Q: The target is a DUF2059 domain-containing protein from Flavobacteriales, possibly just one domain of it, and the binder is a 64-residue minibinder.

Target sequence: MRKIFLMLFIVCSSSLVFSQDDSYKELLVEFMKSQGTLETMDSTFEQLSGMFGGMVDKEKLDAFKKEMFEDLVDVLAPIYKKHLTEQDLKDAVAMFNTPIGKKIAEKNPIIAKETMTASMSWGMDLGAKMQELMN

Starting design: SREELIEELISLTAQAVVTAAMIQQLEASGNPDNDDLIEYLAEQLPELYERIQEVVEEIRRLDQ

Folding the sequences together gives this model.
């Protein structure tokens, strides 16, 4: 019984990992890394969390940072998907702002406005999750 | 309350992180059509940092 359940769980998990949404999210993370966006996010978080002065435990801050970045990718993926295809992300990573760079530059203002709106709701949700971690 | 201040602090931190990332991406594009949006976002970021500092100081006051 346990061995059969474990094998079924592994198979189902493998299928979910290769879904279309997971593929796009993986490319989005790679794109953000290639453009330095993830580095900017990390350094900004570290700068601001340094101001907290120990009022939040370091292990909880590290867990929050990881969860925040993962949740942010979930929020950003549908926004990016409206404007950039999976192939567009592949081209951007591979070619470093060749013809696709002009398309991204054209779409970035629209994406930035939609991201700002979405991030306000996301930030409120993360605040509630942080309270659960601190309790 | 302390809980409400912590929630605001996390929300402000998340907003600041996203704002900084958007500015970086828009600047990296090199497209001058983005200059007005970059300026708008750059004006928001100091206000977020200032509010974060105020919230941190209020939390510290409550903890004393």
């Amino acid at each position: 019984m346990r061995k059969i359940f474990l094998m079924l769980f592994i198979v189902c998990s493998s299928s979910l990992v290769f879904s279309q949404d997971d593929s796009y999210k993986e490319l989005l993370v790679e794109f953000m890394k290639s453009q330095g966006t993830l580095e900017t996010m990390d350094s900004t978080f570290e700068q601001l969390s340094g101001m907290f002065g120990g009022m939040v435990d370091k292990e909880k801050l590290d867990a929050f940072k990881k969860e925040m970045f993962e949740d942010l990718v979930d929020v950003l993926a549908p926004i990016y998907k409206k404007h950039l295809t999976e192939q567009d992300l592949k081209d951007a990573v591979a070619m470093f702002n060749t013809p696709i760079g002009k398309k991204i530059a054209e779409k970035n203002p629209i994406i930035a406005k939609e991201t700002m709106t979405a991030s306000m709701s996301w930030g409120m949700d993360l605040g509630a999750k942080m309270q659960e971690l601190m309790n | 309350s302390r809980e409400e201040l912590i929630e605001e602090l996390i929300s402000l931190t998340a907003q600041a992180v996203v704002t900084a990332a958007m500015i970086q991406q828009l600047e990296a594009s090199g497209n001058p059509d983005n200059d007005d949006l970059i300026e708008y976002l750059a004006e928001q970021l100091p206000e977020l940092y200032e509010r974060i500092q105020e919230v941190v100081e209020e939390i510290r006051r409550l903890d004393q």

How does this design sit?

A: Its first helix lays Leu9, Ile10, Thr13, Ala14 and Val17 along a hydrophobic surface that includes target Phe45, Leu48, Phe52, Phe64 and Met68. Further along, binder Gln24 and Gln25 hydrogen-bond around target Thr37. The second helix covers target Leu48, Met51 and Met55. All structures and outcomes here are computed, not measured.

Q: What does the first step, Leu9→Trp/Ser29→Thr/Arg60→Met, do?

A: It is predicted to be tolerated, without a gain, so the parent, meaning the best design so far, stays the same. Trp9 reaches beyond target Phe52 to Phe45, Ser49 and Phe64, but Met60 loses arginine's hydrogen bond to the target Met51 backbone, and the pose shifts. Binder position 29 has no steady contact. Gains and losses may cancel.

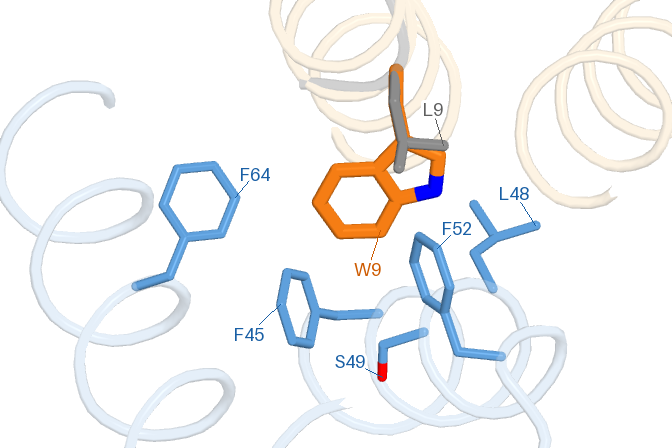
Leu9→Trp near target Phe45, Phe52 and Phe64, with the old binder overlaid on the new pose, the old side chain gray, the new orange and target residues blue. Each close-up shows one of several predicted models, with close polar atoms joined by dashes; the description keeps to bonds found in a majority of the models.

Q: And Leu9→Tyr/Val17→Met/Met22→Phe?

A: Predicted affinity is far lower. The variant cannot be placed reliably, so its contacts are unknown. Binder Val17 normally sits among target Met41, Thr44, Phe45 and Met68, where methionine might be crowded, but no single mutation can be blamed.

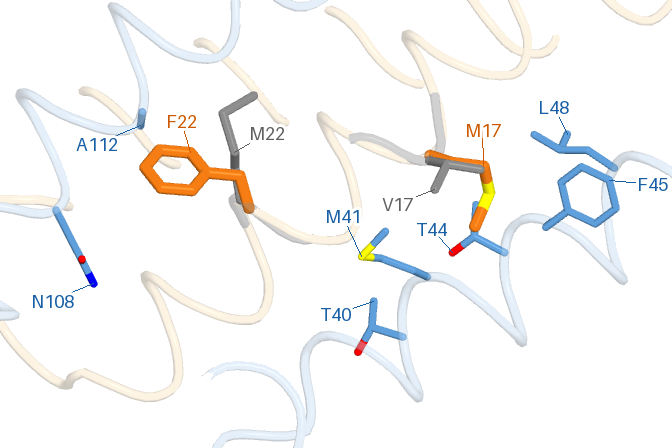
Val17→Met/Met22→Phe overlaid on the parent's pose, with target Met41, Thr44 and Phe45.

Q: What about Ile6→Glu?

A: Predicted affinity is about unchanged, and the parent stays. Neither side chain touches the target steadily, which probably explains the indifference.

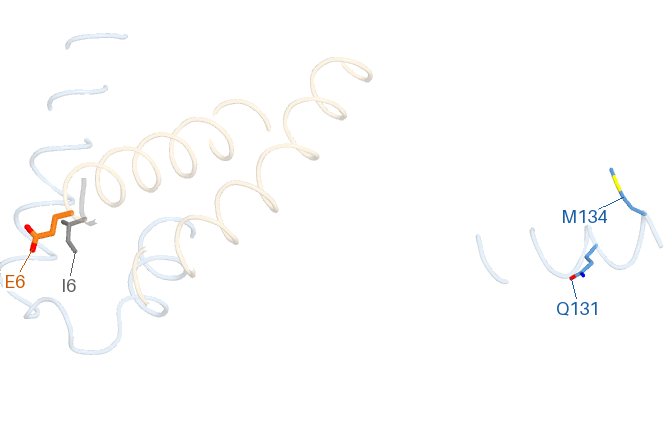
Ile6→Glu with target Gln131 and Met134.

Q: How does Ile10→Leu fare?

A: It is predicted to be advantageous and is carried forward. Both isomers contact target Phe64, while binder Ile6 gains target Val56 and binder Ile52 loses target Met51. Leucine's different branching may let this end of the helix settle better.

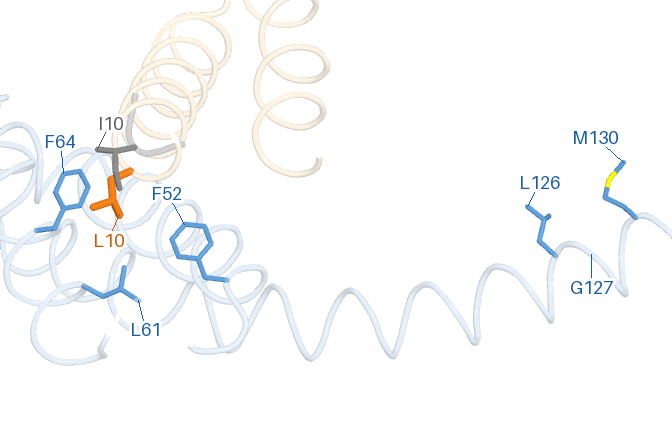
Ile10→Leu with target Phe52, Leu61 and Phe64.

Q: What comes of Gln24→His/Ala28→Val/Val56→Ile?

A: Predicted affinity is higher, making this the parent. Where Gln24 meets target Thr37 and Thr40, His24 hydrogen-bonds to target Thr40, Asn108 and the backbone of Gln35 and Thr37. Val28 reaches target Phe96, whereas alanine has no steady partner. Ile56 adds target Met51 and Phe52 to Met55. Each could help, but their shares cannot be separated.

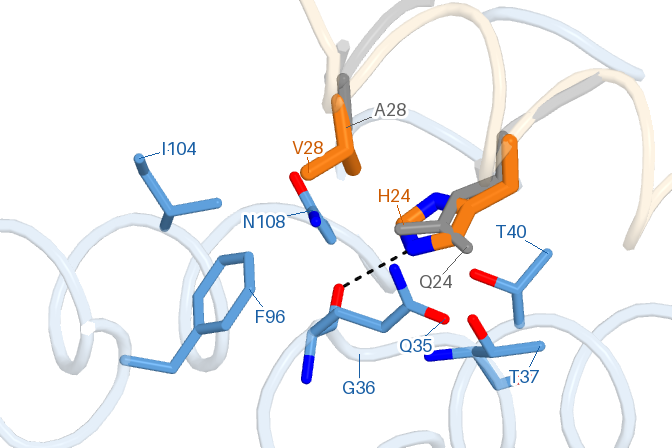
Gln24→His/Ala28→Val with target Gln35, Thr40, Phe96 and Asn108, the old binder overlaid on the new pose.

Q: And Tyr49→Leu?

A: This is predicted to be tolerated, leaving the parent in place. Both residues lean on target Leu48, so the aromatic ring seems dispensable.

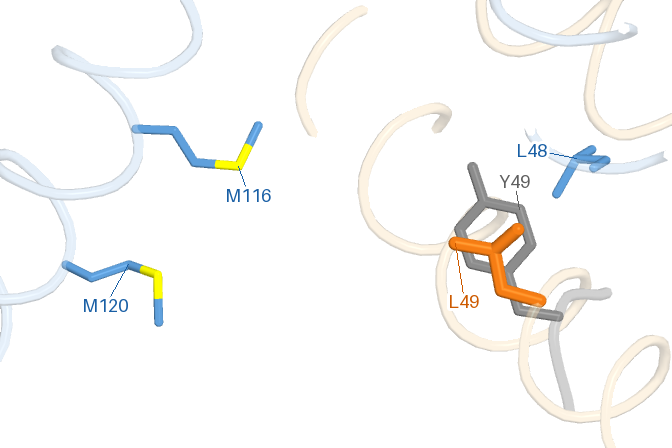
Tyr49→Leu with target Leu48, Met116 and Met120.

Q: What about Ala21→His/Pro46→His?

A: The pair is predicted to be damaging and is dropped. His21 adds target Thr37 to alanine's Met41 contact, but the pose shifts, separating binder Val17 from target Met68 and binder Ala20 from target Thr44. Binder position 46 stays off the interface, so bulk at 21 is a plausible, unproven cause.

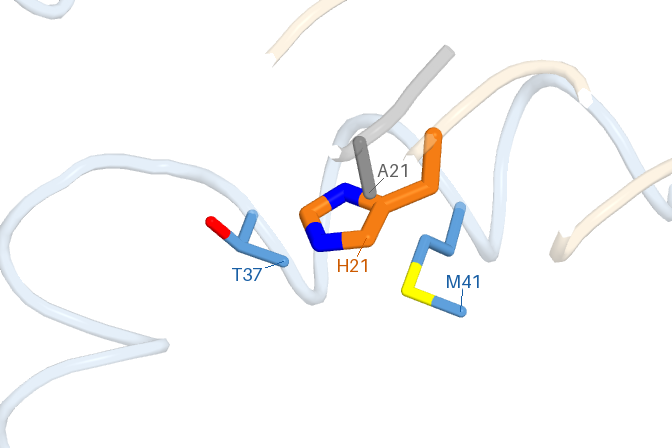
Ala21→His with target Thr37 and Met41.

Q: How does Ile6→Phe/Tyr49→Pro do?

A: Predicted affinity is much lower. Phe6 keeps target Met55 but loses Val56, and Pro49 meets target Met116 and Met120 as well as Leu48 in a shifted pose. Proline lacks the backbone NH that a helix uses, so it may distort the second helix.

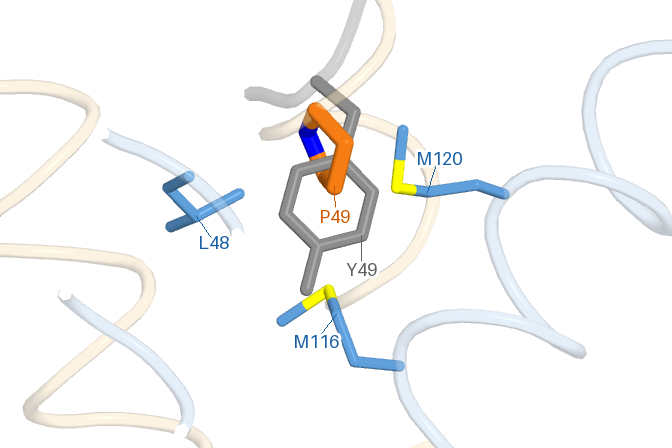
Tyr49→Pro with target Leu48, Met116 and Met120.

Q: And the step Leu9→Met/Leu10→Val/Glu43→Asp?

A: It is predicted to be very damaging. Met9 adds target Met55 to Phe52, Val10 still touches target Phe64, and binder position 43 remains without a partner. Binder Ile6, however, loses target Met55 and Val56. Perhaps the shorter valine seats this end poorly, though it is not tested alone.

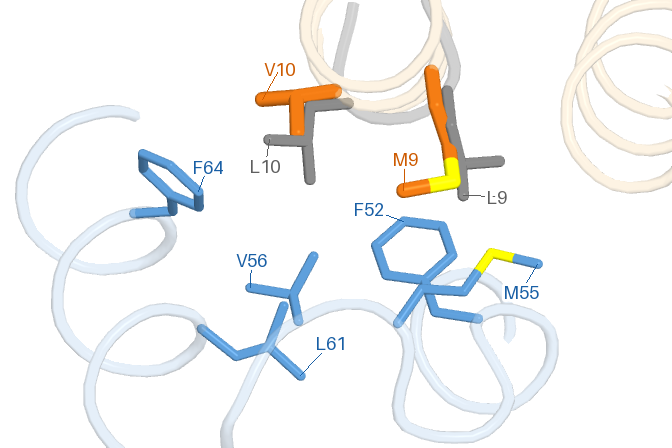
Leu9→Met/Leu10→Val with target Phe52, Met55 and Phe64.

Q: What does Thr13→Val/Gln25→Asp do?

A: Predicted affinity is higher, and both mutations join the parent. Val13 keeps target Phe45, Leu48 and Phe52, replacing a hydroxyl with a methyl that should suit these oily neighbors. Asp25 hydrogen-bonds to target Gln35 and Thr37 instead of Gln35 and Tyr80, and binder His24 gains a bond to the target Gly36 backbone. Either mutation could be responsible.

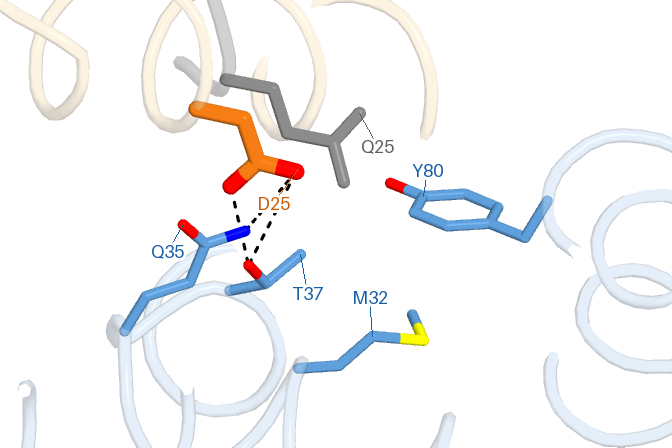
Gln25→Asp with target Gln35, Thr37 and Tyr80.

Q: What about Asp25→Asn?

A: Predicted affinity is lower, so aspartate stays. Asparagine keeps the bonds to target Gln35 and Thr37, but binder His24 loses its bond to target Gly36. The two side chains are nearly the same shape, suggesting that the charged carboxylate is the better acceptor here.

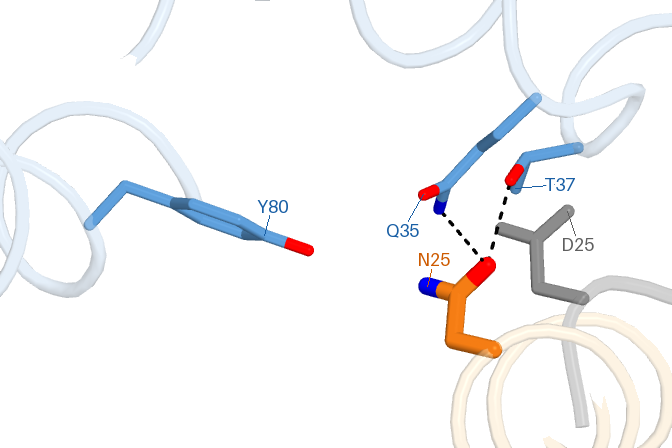
Asp25→Asn with target Gln35, Thr37 and Tyr80.

Q: How does Leu9→Val/Glu27→Leu fare?

A: This step is predicted to be strongly damaging. Val9 still meets target Phe52, but Leu27 gives up glutamate's contacts with target Pro109 and Ala112, and binder Val28 loses target Ala105 and Asn108. A looser hold on that stretch may contribute.

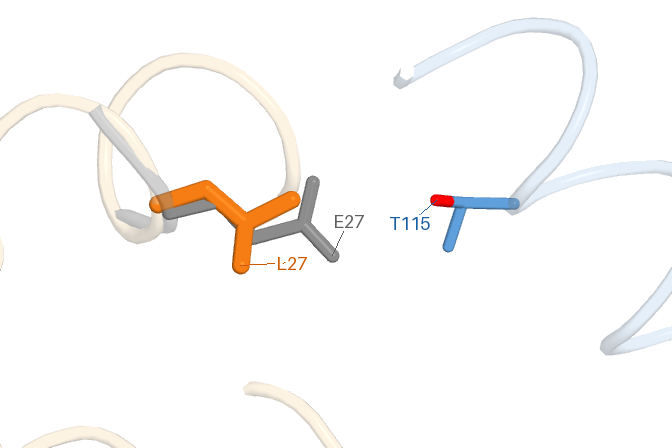
Glu27→Leu with target Thr115, the old binder overlaid on the new pose.

Q: And Tyr49→Val?

A: It is predicted to be damaging. Valine only grazes target Leu48, on which tyrosine rests. Since leucine is tolerated in an earlier parent, valine may be too short, or less comfortable in a helix.

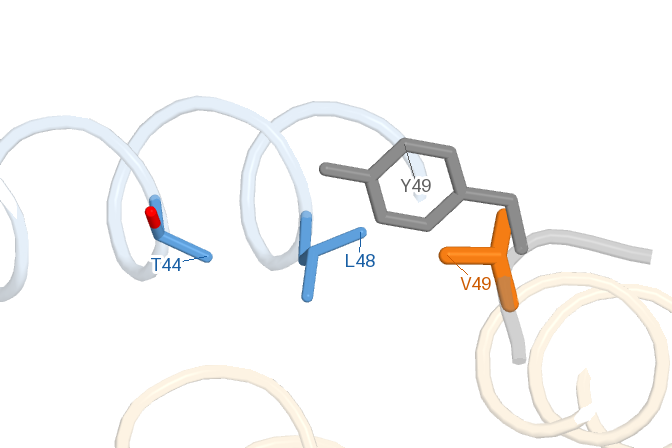
Tyr49→Val with target Thr44 and Leu48.

Q: What comes of Ile6→Trp/Tyr49→Met?

A: Predicted affinity is far lower. Trp6 adds target Met55 to Val56, and Met49 retains target Leu48, so the local contacts do not explain it. Elsewhere, binder Arg2 and His24 lose bonds to the target backbone at Met55 and Gly36.

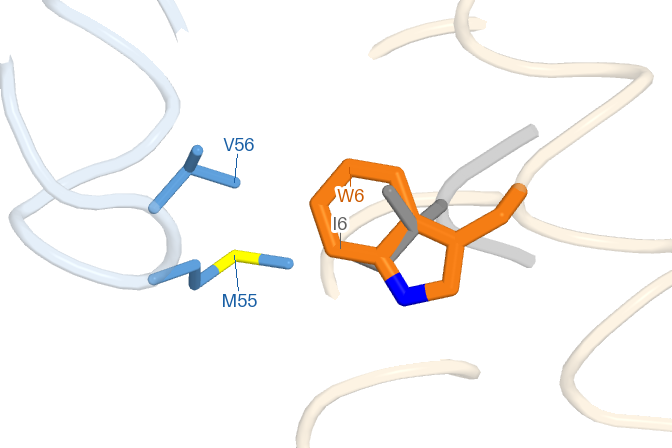
Ile6→Trp with target Met55 and Val56.

Q: What about Leu9→Trp/Asp25→His/Ile56→Met?

A: Together they are predicted to be very damaging. Trp9 adds target Ser49 and Leu61, while binder Val13 loses target Phe52. His25 leaves target Thr37 for Phe31 and Tyr80, and Met56 keeps isoleucine's partners. The larger rings may disturb the existing fit.

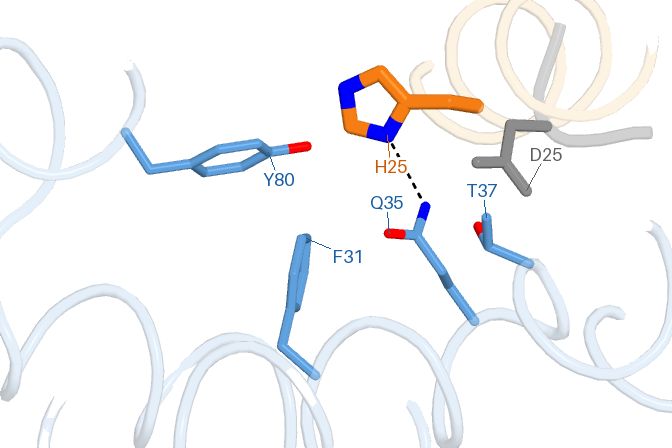
Asp25→His with target Phe31, Gln35, Thr37 and Tyr80.

Q: And His24→Gln/Tyr49→Leu?

A: Predicted affinity is much lower. Gln24 holds target Thr40 but lacks histidine's bonds to the backbone of target Gln35 and Gly36. Leu49 keeps target Leu48 and is tolerated in an earlier parent, which points toward the loss of histidine.

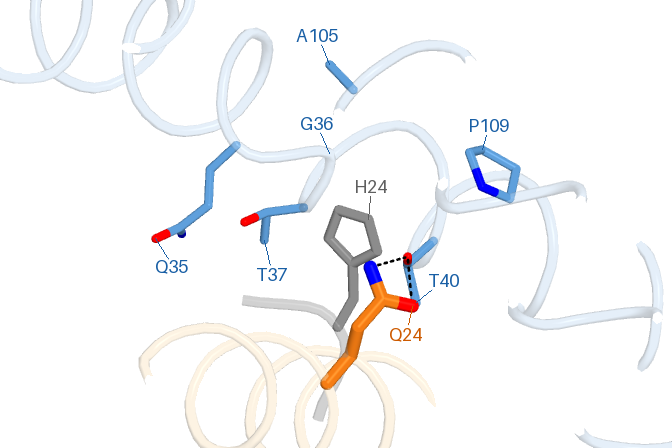
His24→Gln with target Gln35, Gly36 and Thr40.

Q: How does Ile6→Lys/Leu10→Ala/Tyr49→Leu do?

A: The combination is predicted to be strongly damaging. Lys6 lets go of target Val56, Ala10 keeps target Phe64 but loses Phe52, and Leu49 only brushes target Leu48 and Met51. Thinner hydrophobic coverage is a likely reason.

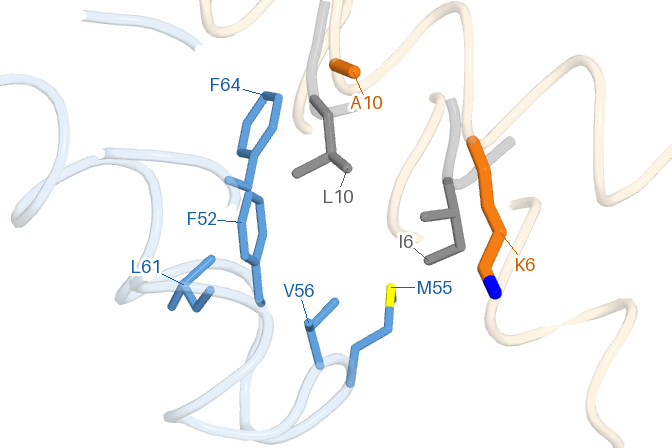
Ile6→Lys/Leu10→Ala with target Phe52, Val56 and Phe64.

Q: What does Ile6→Arg/Leu9→Val/Ala20→Leu do?

A: It leaves predicted affinity far lower. Arg6 trades contact with target Val56 for a bond to the target Met55 backbone, which binder Arg2 loses. Val9 and Leu20 keep target Phe52 and Thr44 respectively, so the contacts single out no cause.

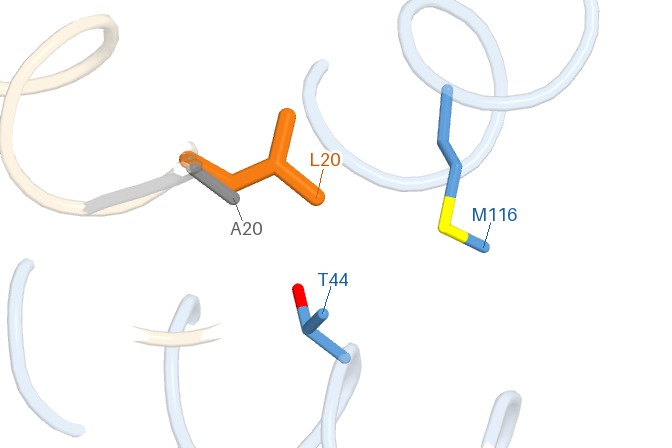
Ala20→Leu with target Thr44 and Met116, the old binder overlaid on the new pose.

Q: And Ala20→Ile/Asp25→Arg/Ile56→Val?

A: Predicted affinity is again much lower. Ile20 stays against target Thr44, Arg25 abandons target Gln35 and Thr37 for Tyr80, and binder Val56 loses target Met51 and Phe52. Both the polar and the hydrophobic losses probably matter.

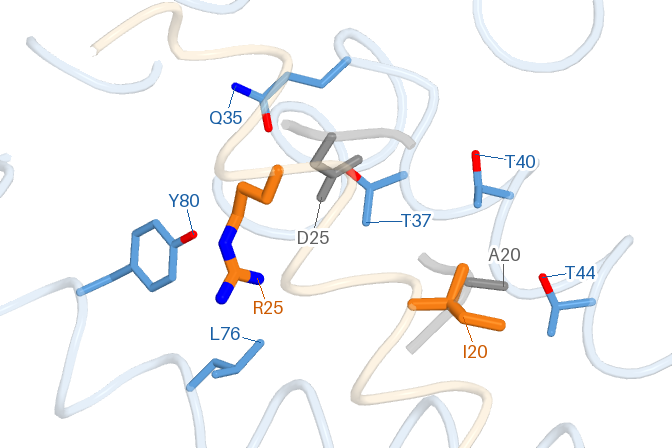
Ala20→Ile/Asp25→Arg with target Gln35, Thr37, Thr44 and Tyr80.

Q: Which design is best overall?

A: The one carrying Ile10→Leu/Thr13→Val/Gln24→His/Gln25→Asp/Ala28→Val/Val56→Ile. Its predicted affinity is far higher than the starting design's, and its interface is modelled with confidence.

Final design: SREELIEELLSLVAQAVVTAAMIHDLEVSGNPDNDDLIEYLAEQLPELYERIQEVIEEIRRLDQ

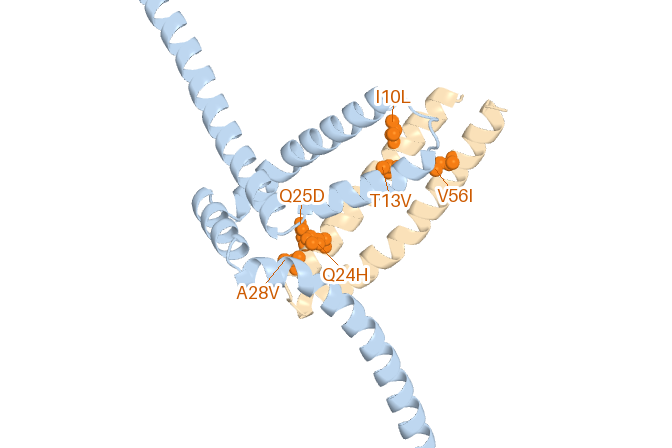
The final complex, with the target pale blue, the binder pale orange and side chains that differ from the start as orange spheres.

Q: What does this target want from a binder?

A: The predictions favor aliphatic side chains along the target's phenylalanine- and methionine-rich surface: binder Leu9, Leu10, Val13 and Val17, supported by Ile56. Binder position 49 does best with enough reach for target Leu48, as with tyrosine or leucine. At the polar end, they favor binder His24 and Asp25 hydrogen-bonding to target Gln35, Gly36, Thr37 and Thr40, with binder Glu27 against target Pro109 and binder Val28 against target Phe96.

They disfavor asparagine at binder position 25 and valine at 49. On the weaker evidence of combined mutations, they also argue against enlarging binder Ala20 or Ala21, shortening Leu9 or Leu10, placing aromatic rings at 6 or bulky residues at 25, and putting proline at 49.